Biochemist: Which surface of the target, a BrnT family toxin from Nitrobacteraceae, does this nanobody cover?

Target: MAEDNSDFELLAPNGFEWDDVKSDANLVKHGITFDDASEVFYGPIVIRKSTRNNEERWLAIGISHDRLMSVIFTRRNDLIRIISARRPRPDEKRAYRNASMGRSAQGKD

Starting nanobody: EVQLVESGGGVVQPGGSLRLSCAASGFTISNLFLYWYRQAAGIERELIAAIGAGDRTRYVDSVKGRFTISRDNSENTMYLQMNSLRAEDTGLYYCATLAFTSSGQPRFYWGQGTLVTVSS

Backbone model:
Amino acid sequence: MAEDNSDFELLAPNGFEWDDVKSDANLVKHGITFDDASEVFYGPIVIRKSTRNNEERWLAIGISHDRLMSVIFTRRNDLIRIISARRPRPDEKRAYRNASMGRSAQGKD
Amino acid sequence: EVQLVESGGGVVQPGGSLRLSCAASGFTISNLFLYWYRQAAGIERELIAAIGAGDRTRYVDSVKGRFTISRDNSENTMYLQMNSLRAEDTGLYYCATLAFTSSGQPRFYWGQGTLVTVSS
């Protein structure tokens, strides 16, 4: 119910940023602009740590314009920096459905 | 010290209205992503409304046209105006914000909830 907040330093994001050249490339490659990707944060989302690198990157799985998508982001200067956006992989689709069907927004332990 | 506190819940007849408040202390809410979720008995919390940068808003279909999310930065408070209430709107209403831990992990930070009961 209420979160245990004892280890939080509240660093709330104030909006979005991204590289416009990367957004244009993402549109060519995946059919998704980063402006469209940012819309997933206004709906139900599942957040996971990105498994690609040792970098502190995160994956938000959610819906924009009736399309499910996976958005790679990081925190930068109190903003959500969008790095890439694509169609979700099968395991990411399952994670989204499982969270929607009766688990908390934080997902499984 | 850091808190989100919901208020304004109560018992109301179908067709009625309520205004919920979510008061923040220990931080400022300007330009944050803020959310209203609700939880009916026996089911998971569901997102119903969001407000983000530039006060852009989004609503789930079941509340569009009936509920309005807003915020007042001078009072450090978010609101949910609920009109044309229906029995299926009954539940605990939570406000939340997206936050980062000191290690940079994104998580939702939640209030404790306020109860809305719609019954005749």

Structural biologist: It covers the target's N-terminal loop around Leu10 to Phe16, a helix bearing Glu39, Phe41 and Tyr42, and strand residues including Ile47, Trp58 and Phe73. All structures and binding effects here are computed, and none has been checked by experiment.

Biochemist: What do the nanobody mutations Ala50Tyr in CDR2 and Leu98Ile in CDR3 do?

Structural biologist: This variant is predicted to bind far worse than the start. Ala50 originally rests against target Tyr42, and Leu98 against target Phe41. The variant has no reliable pose, so crowding by the much larger tyrosine is only a guess.

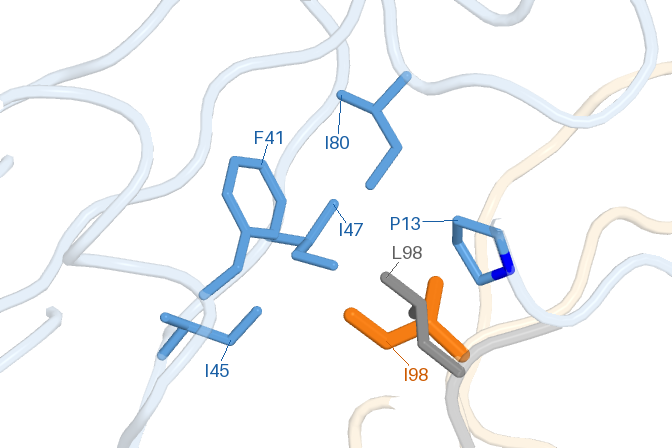
Leu98Ile near target Pro13, Phe41 and Ile47, with the old side chain gray, the new one orange and target residues blue. Dashes in these pictures mark polar contacts in a single prediction; the text counts only contacts that most of the models share.

Biochemist: How about Phe33Pro in CDR1 with Ser102Thr in CDR3?

Structural biologist: Predicted binding is much weaker. In the start, Phe33 meets target Phe16 and Tyr42, while Ser102 touches target Glu9. Proline removes an aromatic ring and constrains the backbone, a plausible cost, but the new contacts cannot be placed.

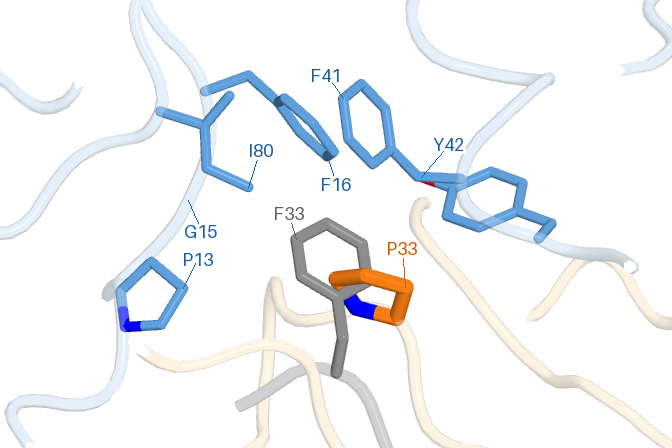
Phe33Pro beside target Phe16, Phe41 and Tyr42.

Biochemist: And Gly52Thr with Arg56Leu, both in CDR2?

Structural biologist: The pair underperforms badly in silico. Gly52 only grazes target Tyr42, whereas Arg56 lies against that ring and forms a salt bridge with target Glu39. Leucine cannot supply that charge, though no dependable pose emerges to show what happens.

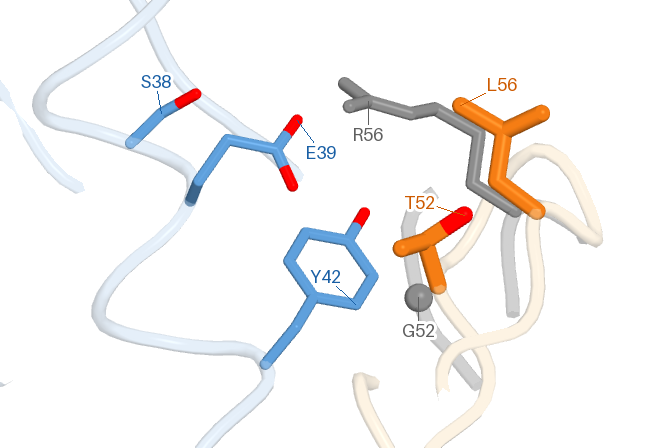
Arg56Leu and Gly52Thr, laid onto the earlier design's pose, near target Glu39 and Tyr42.

Biochemist: What about Asn31Gln in CDR1 and Arg58Thr in CDR2?

Structural biologist: That variant is predicted to bind worse, so the start remains the current lead. Gln31 preserves the contact with target Asn14. Thr58 still touches target Tyr42 but loses arginine's salt bridge to target Glu39, which seems the likelier cause.

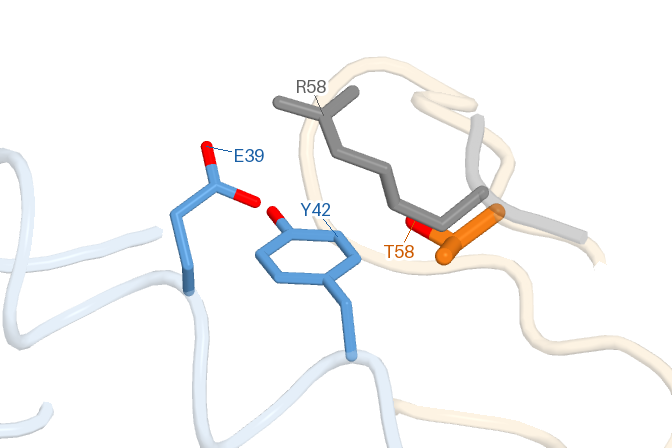
Arg58Thr with target Glu39 and Tyr42.

Biochemist: How do Leu32Val in CDR1 and Ala53Val in CDR2 fare?

Structural biologist: The variant is predicted to bind more tightly and becomes the current lead. Val32 touches target Ala12, as leucine does. Ala53 only skims target Asn14, Gly15 and Tyr42, but Val53 makes a backbone hydrogen bond to that tyrosine. The pose shifts, so the pair may seat the loops better.

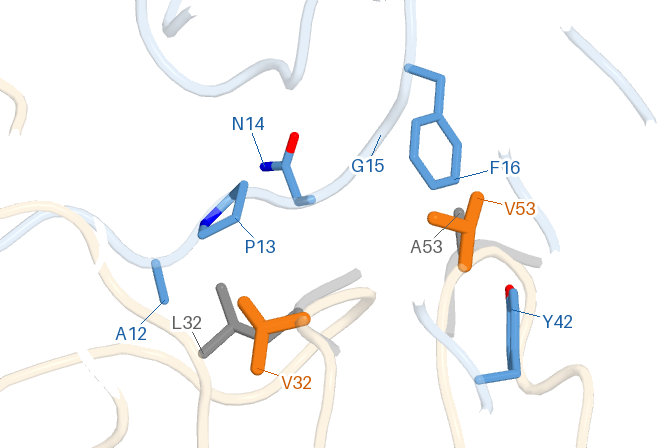
Ala53Val and Leu32Val among target Ala12, Asn14, Phe16 and Tyr42.

Biochemist: On that background, what about Gly52Pro in CDR2 and Tyr109His in CDR3?

Structural biologist: They are computed to be highly unfavorable. In the current lead, Gly52 brushes target Tyr42 and Tyr109 leans on target Leu10. Proline might distort CDR2, and histidine might suit leucine less well, but the variant's placement is too uncertain to tell.

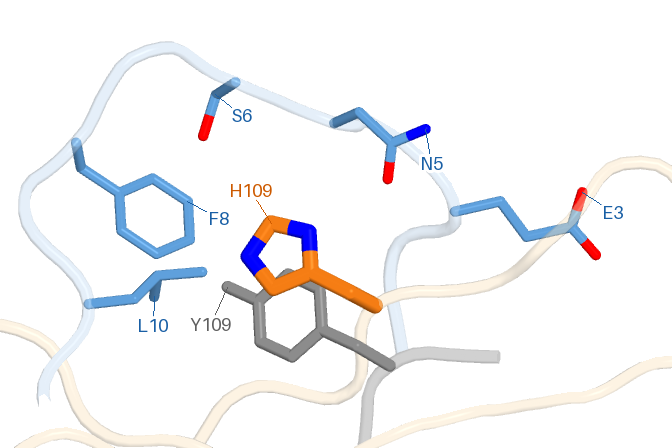
Tyr109His near target Phe8 and Leu10.

Biochemist: And Tyr35Gly in CDR1 with Phe100Asn in CDR3?

Structural biologist: Predicted binding is far weaker. Tyr35 normally hydrogen-bonds to the backbone of target Phe41. Phe100 pairs its backbone with target Leu11 and sets its ring among target Pro13, Phe73, Arg75 and Ile80. Removing both rings probably strips away much of the interface, and no trustworthy pose remains.

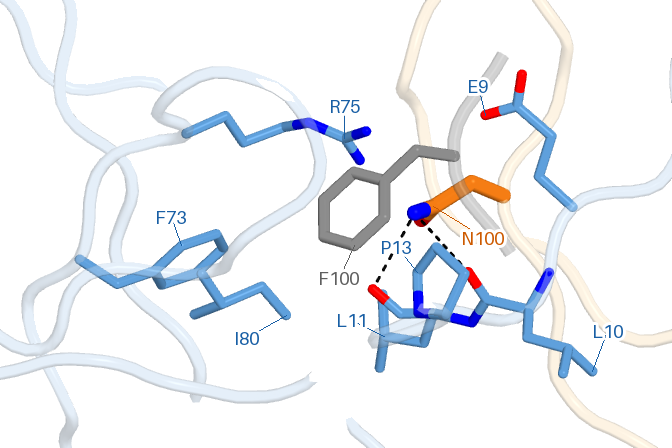
Phe100Asn among target Leu11, Pro13, Phe73, Arg75 and Ile80.

Biochemist: What does Tyr109Phe in CDR3 do alone?

Structural biologist: It outperforms the current lead in silico and is carried forward. The ring stays against target Leu10, where shedding the hydroxyl may suit a nonpolar neighbor. CDR1 also gains contacts: Phe27 with target Ala12, and Val32 with target Pro13 and Asn14.

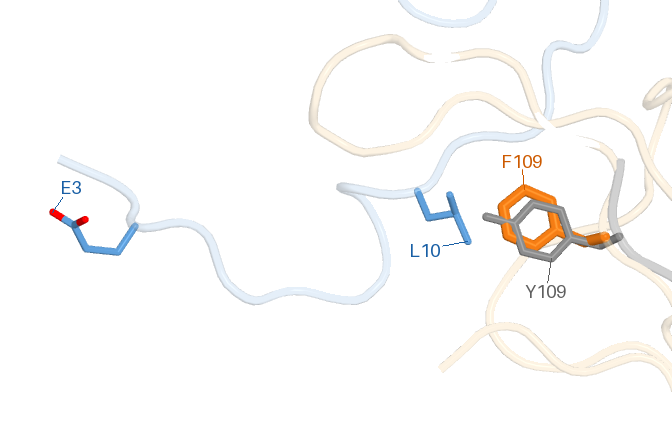
Tyr109Phe with target Glu3 and Leu10.

Biochemist: And Phe100Val, in the same loop?

Structural biologist: That variant is predicted to bind much more weakly. Phenylalanine's contacts with target Pro13, Phe73 and Arg75 give way to valine's with target Leu11 and Trp58. The pose shifts, and the backbone hydrogen bond moves from target Leu11 to Glu9, while binder Leu98 takes over pairing with target Leu11. Valine seems too short to fill the ring's place.

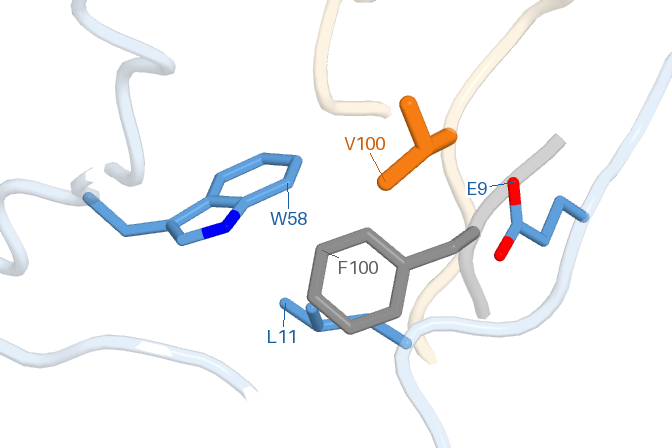
Phe100Val, with the old binder laid onto the new pose, near target Glu9, Leu11 and Trp58.

Biochemist: What happens with Ser102Met and Arg107Met in CDR3?

Structural biologist: Predicted binding is essentially unchanged, and neither mutation is kept. Met102 retains the contact with target Glu9 and adds a hydrogen bond between their backbones, while Ala99 loses target Ala12. Neither arginine nor methionine at binder position 107 engages the target consistently.

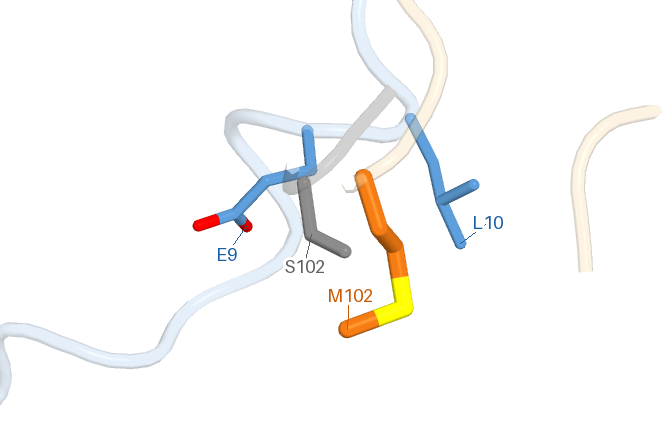
Ser102Met beside target Glu9 and Leu10.

Biochemist: How about Leu98Val and Ala99Ile, also in CDR3?

Structural biologist: This variant underperforms by a wide margin in silico. Binder residue 98 trades target Phe41 for Pro13. Ile99 reaches beyond alanine's partner, target Ala12, to target Leu10 and Leu11. Thr101 gains a backbone hydrogen bond to target Arg75, but Phe27 loses target Ala12. The losses may outweigh the gains, though the contacts don't clearly explain so large a drop.

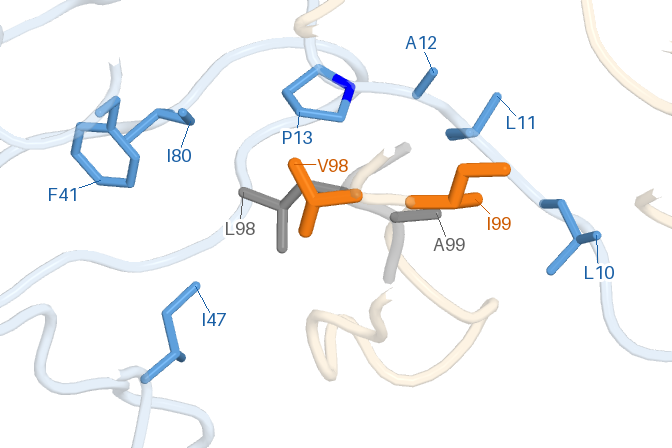
Ala99Ile and Leu98Val near target Leu10, Ala12, Pro13 and Phe41.

Biochemist: And Arg107Phe with Phe108Ile, further along CDR3?

Structural biologist: Predicted binding is stronger, and both join the current lead. Unlike arginine, Phe107 settles against target Leu10, while Ile108 gives up phenylalanine's contact with target Ile45. Elsewhere, Phe27 gains target Leu10, Phe33 target Ile80 and Leu98 target Pro13, although Ala99 loses target Ala12. Covering that leucine more fully may help, but neither mutation is assessed alone.

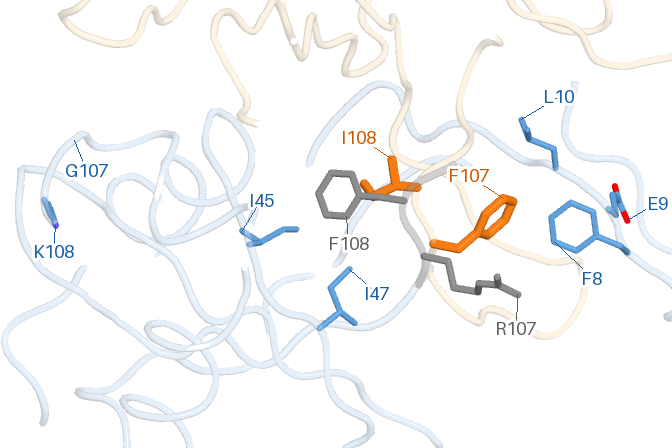
Arg107Phe and Phe108Ile near target Leu10, Ile45 and Ile47.

Biochemist: What do Phe27Leu and Val32Tyr do in CDR1?

Structural biologist: The variant is predicted to bind far worse. Phe27 contacts target Leu10 and Ala12, whereas Leu27 scarcely reaches the former. Tyr32 keeps target Ala12 but loses valine's contacts with target Pro13 and Asn14. Binder Asn31, Phe33 and Val53 lose contacts too, suggesting a poorer fit across both loops.

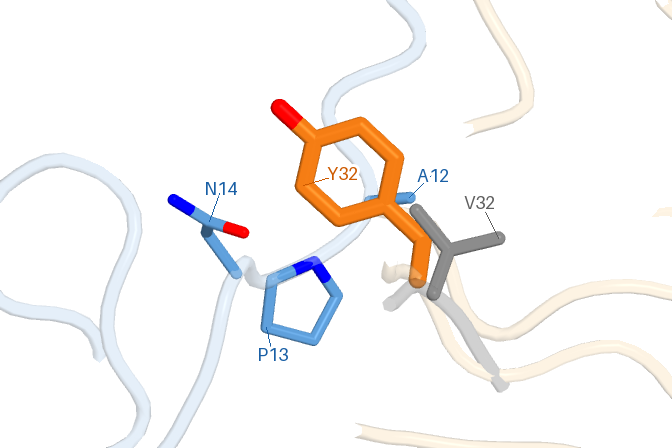
Val32Tyr beside target Ala12, Pro13 and Asn14.

Biochemist: How does Arg56Phe in CDR2 fare by itself?

Structural biologist: It is computed to be strongly unfavorable. Phenylalanine still lies against target Tyr42, but the salt bridge to target Glu39 disappears, and Val32 loses target Asn14. This suggests that the positive charge matters and ring contact cannot replace it.

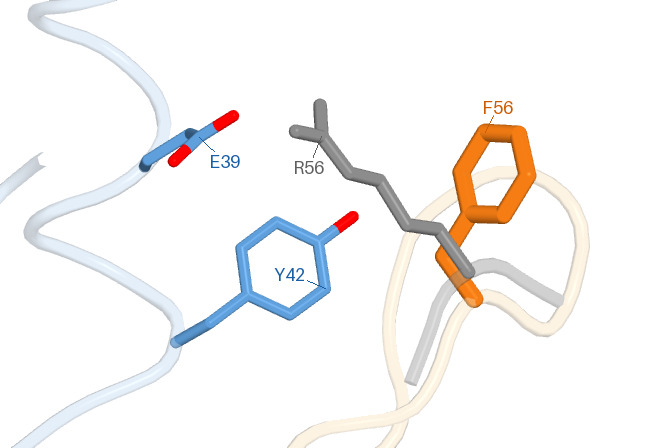
Arg56Phe with target Glu39 and Tyr42.

Biochemist: What about Phe27Ser in CDR1 with Gly52Trp in CDR2?

Structural biologist: The pair greatly underperforms in silico. Serine removes the ring that meets target Leu10 and Ala12, and tryptophan adds bulk where glycine just brushes target Tyr42. Either could be responsible, as the complex cannot be modeled with confidence.

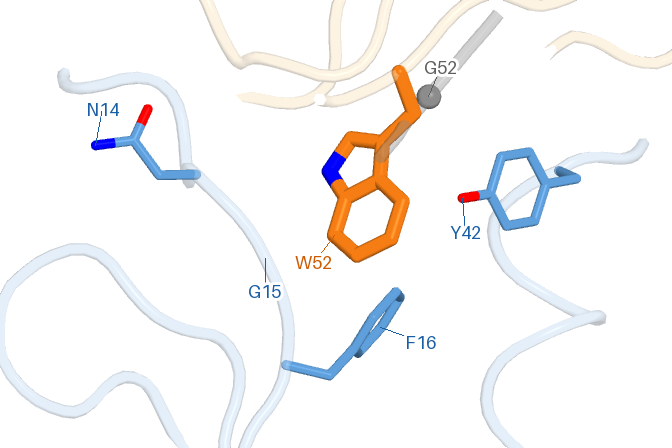
Gly52Trp near target Asn14, Phe16 and Tyr42.

Biochemist: And Gly52Asn with Arg56Ser in CDR2?

Structural biologist: Predicted binding is much weaker. Serine cannot reproduce arginine's salt bridge to target Glu39, and asparagine may not fit glycine's spot beside target Tyr42. Without a reliable pose, both remain inferences.

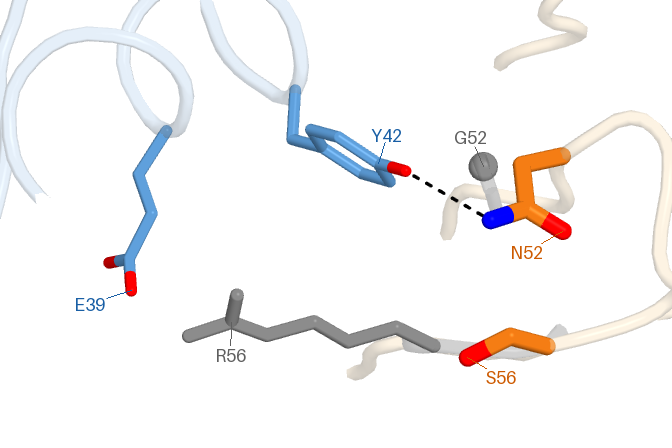
Arg56Ser and Gly52Asn with target Glu39 and Tyr42.

Biochemist: Which design is best overall?

Structural biologist: The one carrying Leu32Val, Ala53Val, Arg107Phe, Phe108Ile and Tyr109Phe. It is predicted to bind far better than the start, with a confidently modeled interface.

Its sequence is: EVQLVESGGGVVQPGGSLRLSCAASGFTISNVFLYWYRQAAGIERELIAAIGVGDRTRYVDSVKGRFTISRDNSENTMYLQMNSLRAEDTGLYYCATLAFTSSGQPFIFWGQGTLVTVSS

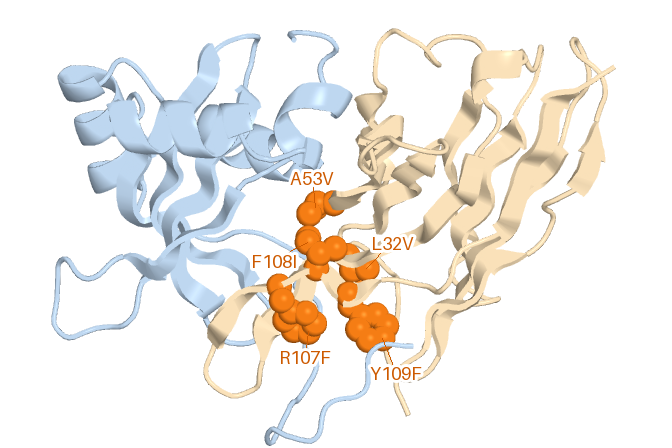
The whole final complex, with the target pale blue, the binder pale orange and side chains that differ from the start as orange spheres.

Biochemist: So what does this target want from a binder?

Structural biologist: The predictions favor nonpolar cover for its N-terminal loop: binder Phe27, Phe107 and Phe109 around target Leu10, and a compact Val32 along target Ala12 to Asn14. Binder position 100 appears to need a large ring against target Pro13, Phe73, Arg75 and Ile80, with its backbone paired to target Leu11. Nearby, binder Pro106 sits against target Ile47, Trp58 and Phe73.

At the helix, they favor arginines at binder positions 56 and 58, which pair with target Glu39 and lie against target Tyr42. Binder Phe33 and Leu98 supply hydrophobic contact around target Phe41, while binder Tyr35 and the Val53 backbone add hydrogen bonds.

The clearest things to avoid in the binder are shrinking Phe100 and removing the charge of Arg56, each sharply disfavored as a single mutation. Keeping Ala50 and Gly52 small and Leu98 free of beta branching also fits the predictions, although those positions only ever change alongside a second mutation.